Client: How does a nanobody grip a site that combines greasy strands, a charged arginine and a glycine-rich loop offering mostly backbone? My target is a FeoA domain protein.

Target: MHKEAALSSLSEGGKGSIKSISADGPMRDRLRSLGLIEGCTVECLHKGPSGGIAAYLICGAVIAIRREDADKIIAEICDESQISP

Starting nanobody: QVQLVESGGGLVQPGGRLRLSCAASGFIRGISLWQWYRQSPGTERELVAAISVRDGSTDYGDSVKGRFTISRDNAKTTVYLEMNSLKPEDTATYYCSALTPRGVYWGRGTQVTVSS

The predicted pose of the binder on its target:
């Protein structure tokens, strides 16, 4: 069973896949041109000091995304991806 | 082998300013995120600021927000940290890092000392 949550909710090391983008048309197109397409795998690599920006591995590319934008991206998060280290 | 090199550290009085720079010694492709860390002897390393290469978005730790400004120059593959209103508590070795698909590059650090 998987949870749907904003991409911004992934902790460092958290994994999932892109489910949908709730941004408006121009923003959605911009995000898709960066490789943020439905079905792409995603992993949170590093978060900034307050979580206002984070870098993600998305289908093989590393992309830094503002929290405001990541809030608009819905990911399917696998509970197993949260197994403790 | 590419290294990051920090510069601009030194001794400054409380309330003073410094501007740190960090540049790559060669080609680094795919930098997505620059970060500045600092560490005082006997303490854990603290992440103080981050900036996105793509769009210039920034994030700051509470201890430095409003006093420090991170910026970058993509053409020069360089990140900066402008430090204002410096306090004795800001005394530390400052390190830059760059995140790429191949991993994280680190600098060797530059000393900042805030003292009368």
């Amino acid at each position: 069973m998987h949870k749907e949550a904003a991409l911004s909710s992934l902790s460092e090391g958290g994994k999932g896949s892109i489910k949908s983008i709730s941004a408006d048309g121009p923003m959605r197109d911009r995000l898709r041109s960066l490789g943020l397409i439905e079905g792409c795998t995603v992993e949170c690599l590093h978060k900034g000091p307050s979580g206002g920006i984070a870098a993600y591995l998305i289908c093989g590319a590393v992309i830094a995304i503002r929290r405001e934008d990541a809030d608009k991206i819905i990911a399917e998060i696998c509970d197993e991806s949260q197994i403790s280290p | 082998q590419v290294q990051l090199v920090e510069s601009g550290g030194g001794l400054v009085q409380p309330g003073g300013r410094l501007r740190l720079s960090c540049a790559a010694s060669g080609f680094i492709r795919g930098i997505s995120l620059w970060q500045w860390y600092r560490q005082s002897p006997g303490t854990e390393r603290e992440l103080v600021a981050a900036i996105s290469v793509r769009d210039g978005s920034t994030d700051y730790g509470d201890s430095v927000k409003g006093r420090f400004t991170i910026s970058r120059d993509n053409a020069k593959t360089t990140v900066y940290l402008e430090m204002n209103s410096l306090k004795p508590e800001d005394t530390a070795t400052y390190y830059c890092s760059a995140l790429t698909p191949r991993g994280v590059y680190w600098g060797r650090g530059t000393q900042v000392t805030v003292s009368s």

Consultant: It needs both nonpolar packing and polar partners. The structures and binding effects here, however plausible, are computed rather than measured. Numbering is sequential along each chain, not by an antibody scheme.

Client: In the binder, does changing serine 57 to alanine and valine 104 to glutamine loosen its hold?

Consultant: No, the predicted hold is firmer, so this variant becomes the reference on which further changes build. Ala57 in CDR2 still rests against target Arg66, which gains a salt bridge with binder Asp55. Position 104 in CDR3 still only grazes target His46. Neither change can be credited alone.

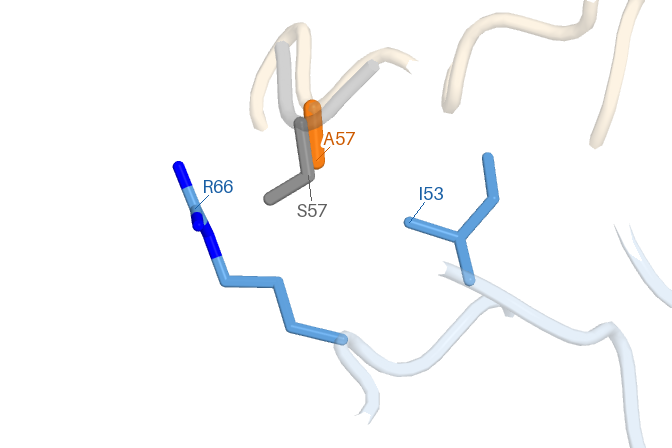
Serine 57 to alanine by target Ile53 and Arg66, with the old side chain gray, the new orange and target residues blue. Only one of the repeated predictions is pictured each time, with dashes for its possible hydrogen bonds; only those that persist from model to model count as bonds in the text.

Client: Does serine 52 to leucine compromise recognition?

Consultant: Yes, predicted recognition suffers. This CDR2 side chain, formerly marginal, now lies against target Ile53, Ala64 and Arg66. However, binder Arg54 loses its hydrogen bond to the target's Ala64 backbone, and binder Ser32 leaves target Val62, which may outweigh the gains.

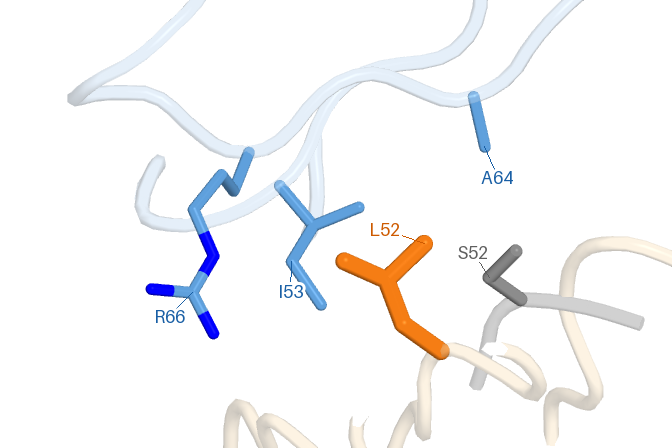
Serine 52 to leucine by target Ile53, Ala64 and Arg66.

Client: Is the binder worse after glutamine 35 to leucine, aspartate 59 to serine and proline 101 to aspartate?

Consultant: Yes, it is predicted to bind far worse, with no reliable placement. In the reference, CDR2's Asp59 hydrogen-bonds to the backbone of target Ser50, Gly51 and Gly52. Losing that is a plausible cause, though CDR3's Pro101 also touched target Val62.

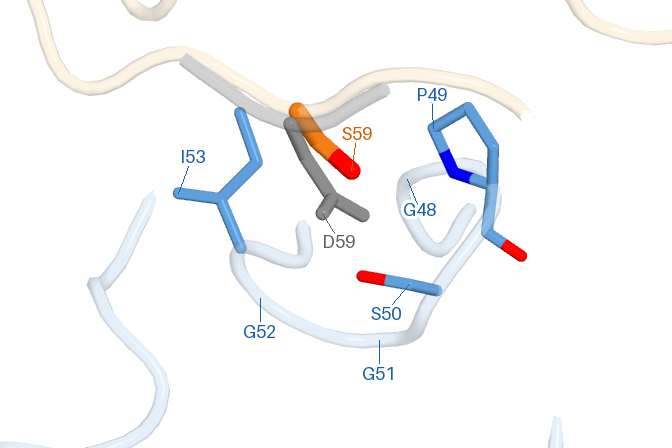
Aspartate 59 to serine, overlaid on the reference pose, by target Gly48 through Ile53.

Client: How would you categorise isoleucine 51 to alanine, aspartate 59 to glutamine and threonine 100 to asparagine?

Consultant: Strongly affinity-reducing in the prediction, with no dependable pose. Binder Ile51 and Thr100 hardly reached the target, so suspicion again falls on Asp59.

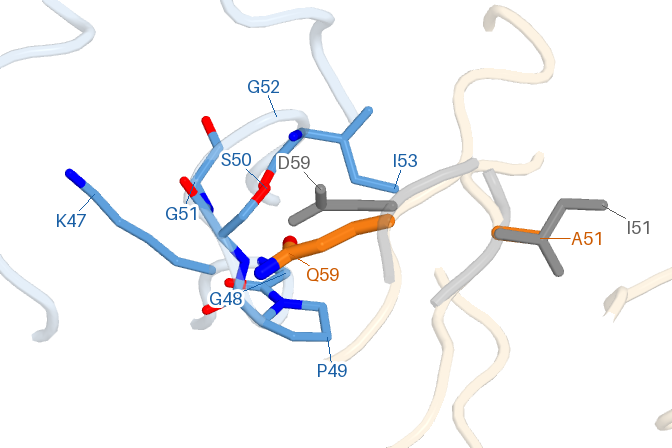
Aspartate 59 to glutamine and isoleucine 51 to alanine, overlaid on the reference pose, by target Lys47 through Ile53.

Client: Is binding diminished by serine 32 to leucine?

Consultant: Yes, predicted binding is diminished. Either CDR1 side chain meets target Val62, but binder Arg54 moves from target Leu34 to Arg30 and loses its backbone hydrogen bond, perhaps without enough compensation.

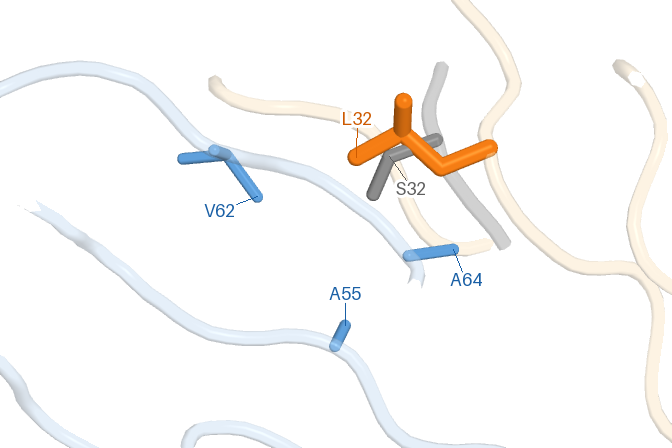
Serine 32 to leucine by target Ala55, Val62 and Ala64.

Client: Do leucine 33 to isoleucine and serine 52 to leucine reduce the hold?

Consultant: Yes, the predicted hold drops sharply. Leu33 in CDR1 lay against target Ile53, and binder Leu52 was already unfavorable alone. Without a trustworthy pose, contacts cannot explain the larger drop.

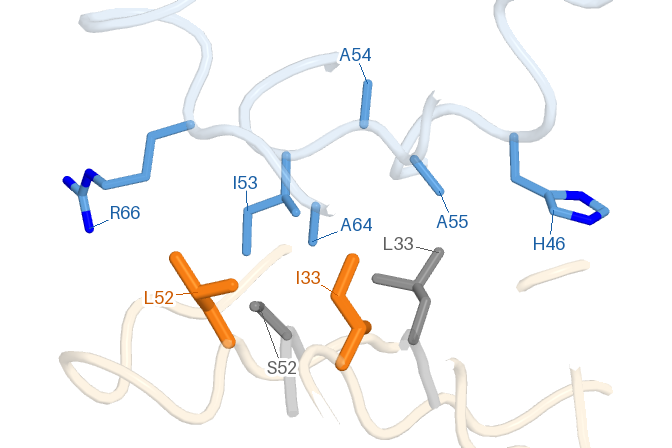
Leucine 33 to isoleucine and serine 52 to leucine by target Ile53, Ala55, Ala64 and Arg66.

Client: Do leucine 33 to tyrosine, leucine 99 to asparagine and glutamine 104 to lysine compromise recognition?

Consultant: Yes, severely, as modelled. Binder Tyr33 reaches more of the target, but Asn99 in CDR3 gives up leucine's contacts with target Leu45, His46 and Val62. That lost nonpolar cover may contribute.

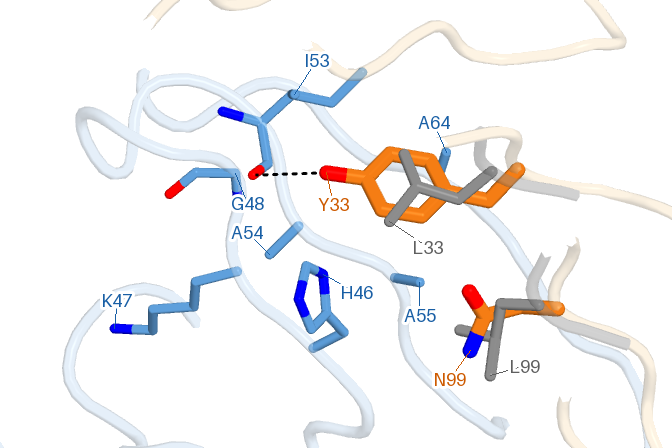
Leucine 33 to tyrosine and leucine 99 to asparagine by target His46, Gly48 and Ile53.

Client: Is the binder worse after serine 32 to leucine, serine 52 to isoleucine and leucine 99 to isoleucine?

Consultant: No, it is predicted to bind better and becomes the reference. Binder Ile52 spans target Ile53, Ala64, Ile65 and Arg66, while Leu32 keeps target Val62 and Ile99 keeps only target His46. The broader packing may offset the loss of binder Arg54's hydrogen bond, though no change is isolated.

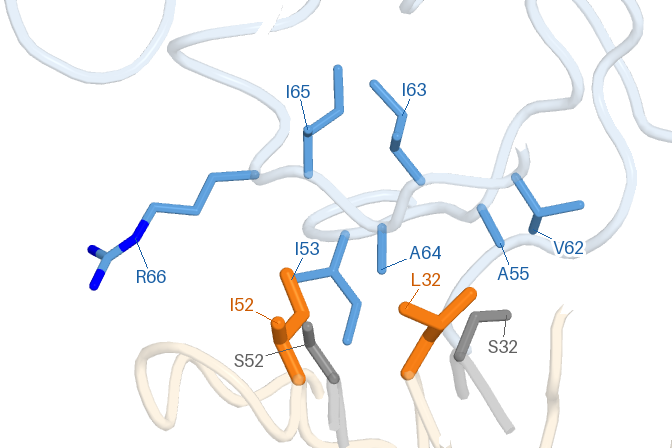
Serine 52 to isoleucine and serine 32 to leucine by target Ile53 and Val62 through Arg66.

Client: How would you categorise aspartate 55 to tryptophan with alanine 57 to glutamate?

Consultant: As greatly reducing predicted affinity. Trp55 in CDR2 forfeits the salt bridge to target Arg66 and merely brushes the surface. Binder Glu57 touches that arginine, but its charge apparently does not compensate.

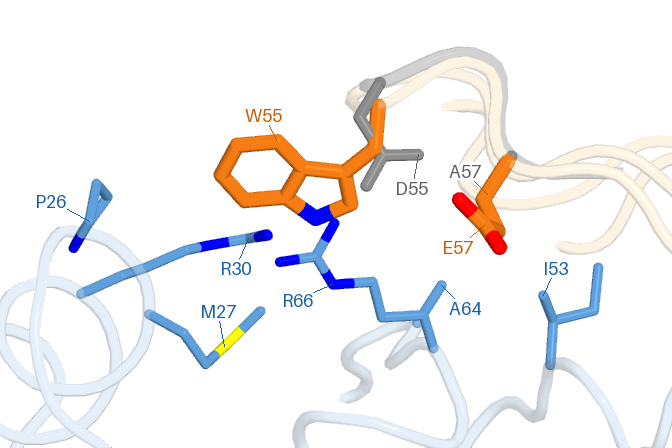
Alanine 57 to glutamate and aspartate 55 to tryptophan by target Arg30, Ala64 and Arg66.

Client: Is binding diminished with aspartate 55 to tyrosine, alanine 57 to valine and isoleucine 99 to tyrosine?

Consultant: Yes, expected binding falls steeply, and no credible pose emerges. All three add bulk, so crowding near target Arg66 or His46 is possible, besides removal of the bridging acid.

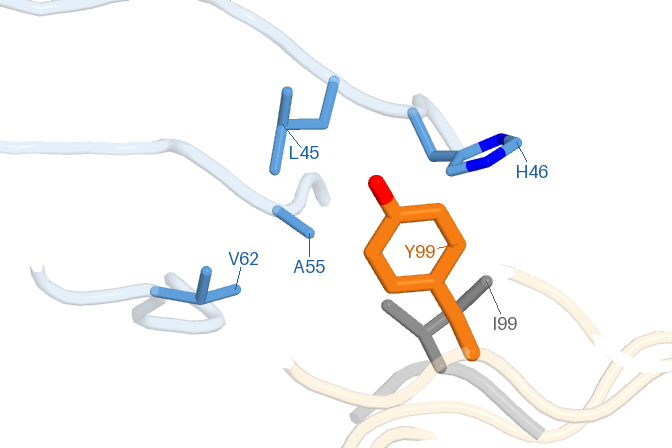
Isoleucine 99 to tyrosine by target Leu45, His46, Ala55 and Val62.

Client: Does isoleucine 99 to glycine weaken the hold?

Consultant: Yes, the computed hold is far weaker. Without a side chain, position 99 scarcely meets target His46, and binder Leu33 loses target Ile53. Isoleucine probably both covers the histidine and steadies neighbouring packing.

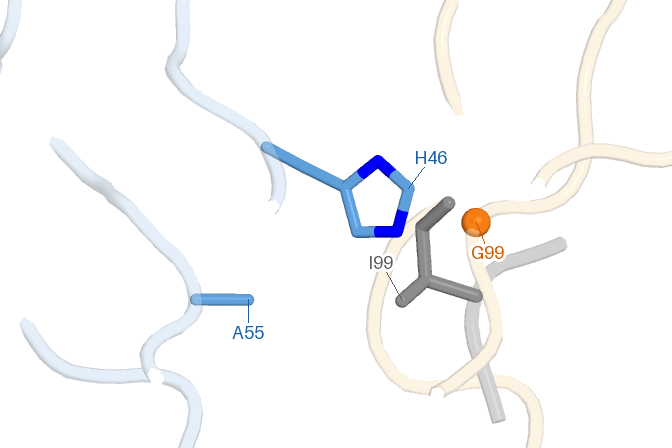
Isoleucine 99 to glycine by target His46 and Ala55.

Client: Does leucine 33 to isoleucine alone compromise recognition?

Consultant: No, predicted recognition improves, making this the reference. Ile33 keeps target Ile53 and adds target Ala55 and Ala64, while the backbone of binder Tyr60 gains a hydrogen bond to target Ser50. Branching nearer the backbone seems to suit this nonpolar patch, though only in context, given its poor showing with Leu52 earlier.

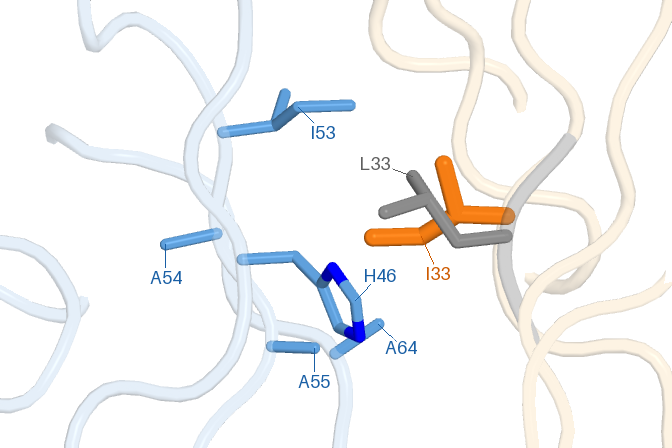
Leucine 33 to isoleucine by target Ile53, Ala55 and Ala64.

Client: Is the binder worse after isoleucine 52 to threonine and isoleucine 99 to valine?

Consultant: Yes, it is expected to bind worse. Smaller, polar Thr52 retains only target Ile53, whereas Val99 still meets target His46. That points tentatively to lost packing at 52.

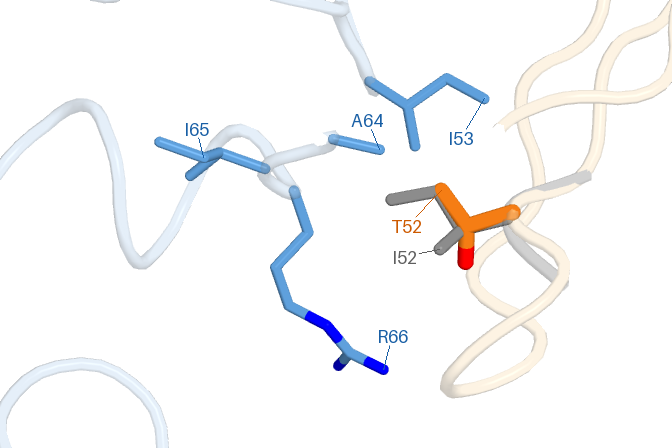
Isoleucine 52 to threonine by target Ile53, Ala64, Ile65 and Arg66.

Client: How would you categorise aspartate 59 to tyrosine?

Consultant: Strongly affinity-reducing, as computed, leaving no reliable pose. This isolates position 59. A compact carboxylate can accept hydrogen bonds from several backbone amides in the target's loop, which a bulky ring presumably cannot match.

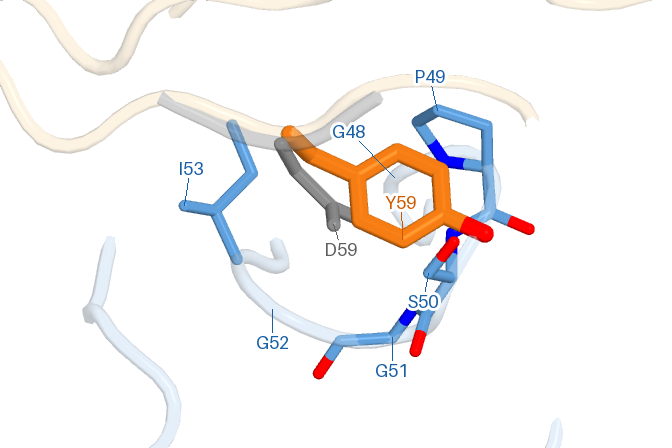
Aspartate 59 to tyrosine, overlaid on the reference pose, by target Gly48 through Ile53.

Client: Is binding diminished with alanine 57 to tryptophan and aspartate 59 to asparagine?

Consultant: Yes, predicted binding is greatly diminished and the placement uncertain. Asparagine keeps aspartate's size without its charge, suggesting the loop prefers an anion, but tryptophan could also crowd target Arg66.

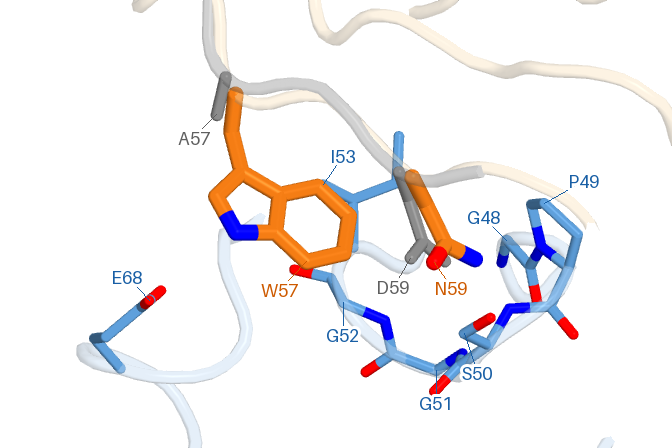
Aspartate 59 to asparagine and alanine 57 to tryptophan, overlaid on the reference pose, by target Gly48 through Ile53 and Glu68.

Client: Does aspartate 55 to glutamate loosen the hold?

Consultant: No, the modelled hold is about the same, and the reference stays. The longer acid loses the bridge to target Arg66 and approaches the like-charged target Asp69. The contacts do not explain this tolerance, but the bridge appears dispensable.

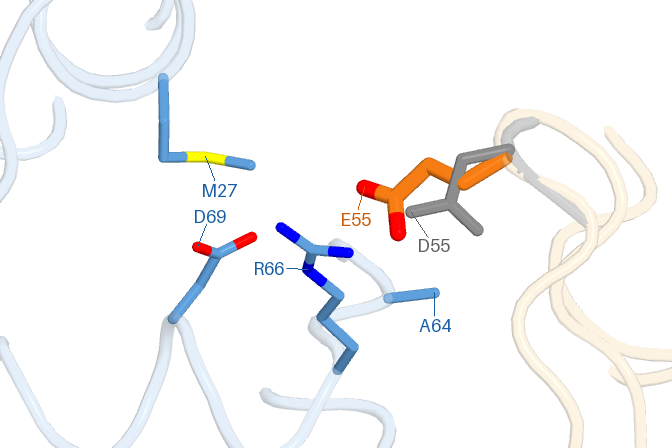
Aspartate 55 to glutamate by target Arg66 and Asp69.

Client: Do alanine 50 to isoleucine, alanine 57 to methionine and isoleucine 99 to threonine compromise recognition?

Consultant: Yes, predicted recognition is far poorer, and the binder shifts. Its positions 33, 50 and 52 all leave target Ile53, and Thr99 only skims target His46. The two enlarged CDR2 side chains find new contacts but may push the binder out of register.

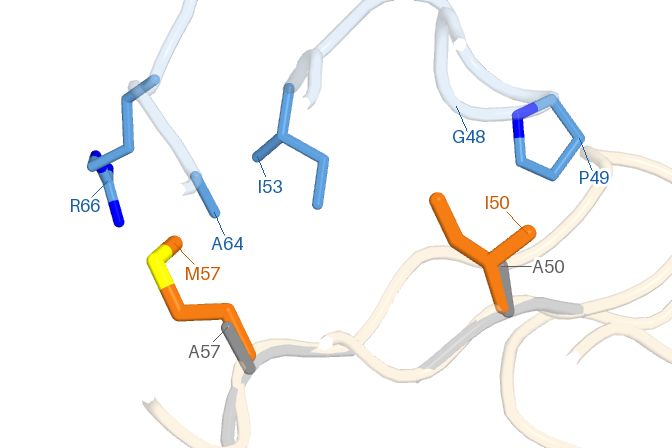
Alanine 50 to isoleucine and alanine 57 to methionine, with the reference overlaid on the new pose, by target Pro49, Ile53 and Arg66.

Client: Is the binder worse after isoleucine 33 to methionine and aspartate 55 to tryptophan?

Consultant: Yes, it binds worse in the prediction. Flexible Met33 trades target Ala64 for Ala54, while Trp55 replaces the salt bridge with glancing contacts. Either could be responsible.

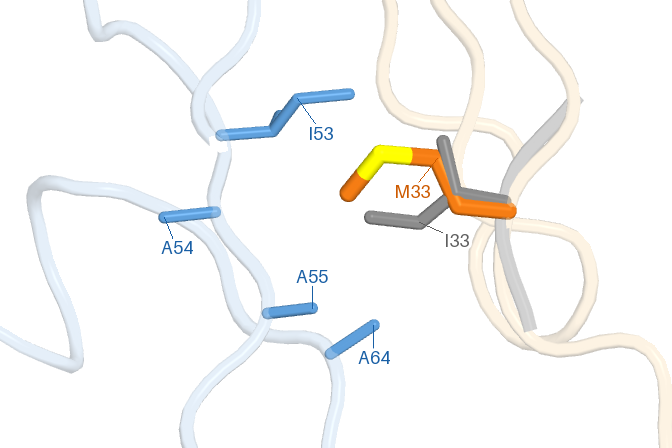
Isoleucine 33 to methionine by target Ile53, Ala54, Ala55 and Ala64.

Client: How would you categorise isoleucine 52 to leucine?

Consultant: Roughly neutral for predicted affinity, so the reference stays. Leucine covers the same target residues, Ile53 and Ala64 through Arg66, although some neighbouring contacts slip. Since it fared worse than serine earlier, its value probably depends on its surroundings.

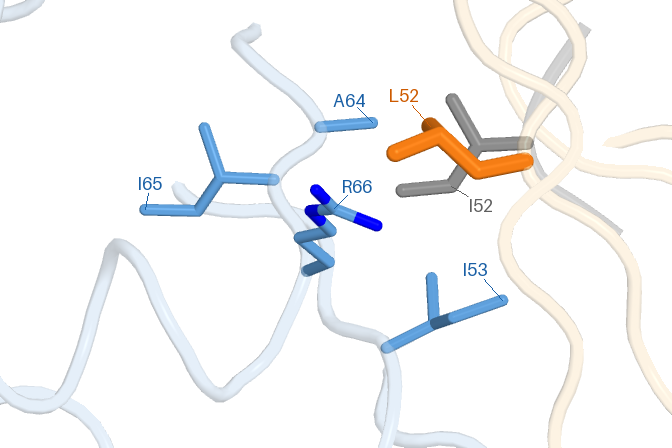
Isoleucine 52 to leucine by target Ile53, Ala64, Ile65 and Arg66.

Client: Which design is best overall?

Consultant: The one carrying Leu32, Ile33, Ile52, Ala57, Ile99 and Gln104. It has a confidently modelled interface and is predicted to bind far better than the start.

Final nanobody: QVQLVESGGGLVQPGGRLRLSCAASGFIRGILIWQWYRQSPGTERELVAAIIVRDGATDYGDSVKGRFTISRDNAKTTVYLEMNSLKPEDTATYYCSAITPRGQYWGRGTQVTVSS

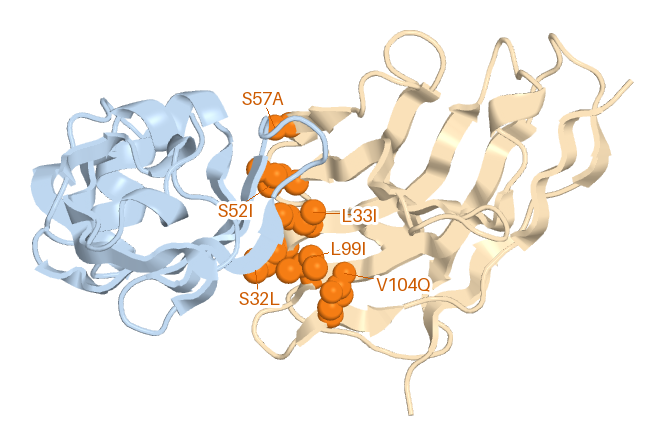
The whole final complex, with the target pale blue, the binder pale orange and side chains differing from the start as orange spheres.

Client: What does this target want from a binder?

Consultant: The predictions favor aspartate at binder position 59, facing the backbone of target Ser50 through Gly52; every variant replacing it lacks a reliable pose. They favor branched nonpolar side chains against the strands: binder Ile33 and isoleucine or leucine at 52 around target Ile53 and Ala64, and binder Ile99 on target His46. Near target Arg66, they lean toward a small residue at binder 57 and either acid at 55.

They disfavor stripping the side chain from binder 99. Variants with aromatics at 55, bulk at 50 or 57, or polar residues at 99 also fare poorly, though that evidence comes from combined changes. Binder positions 32, 33 and 52 are best judged together, because a change's predicted effect can reverse with its neighbours.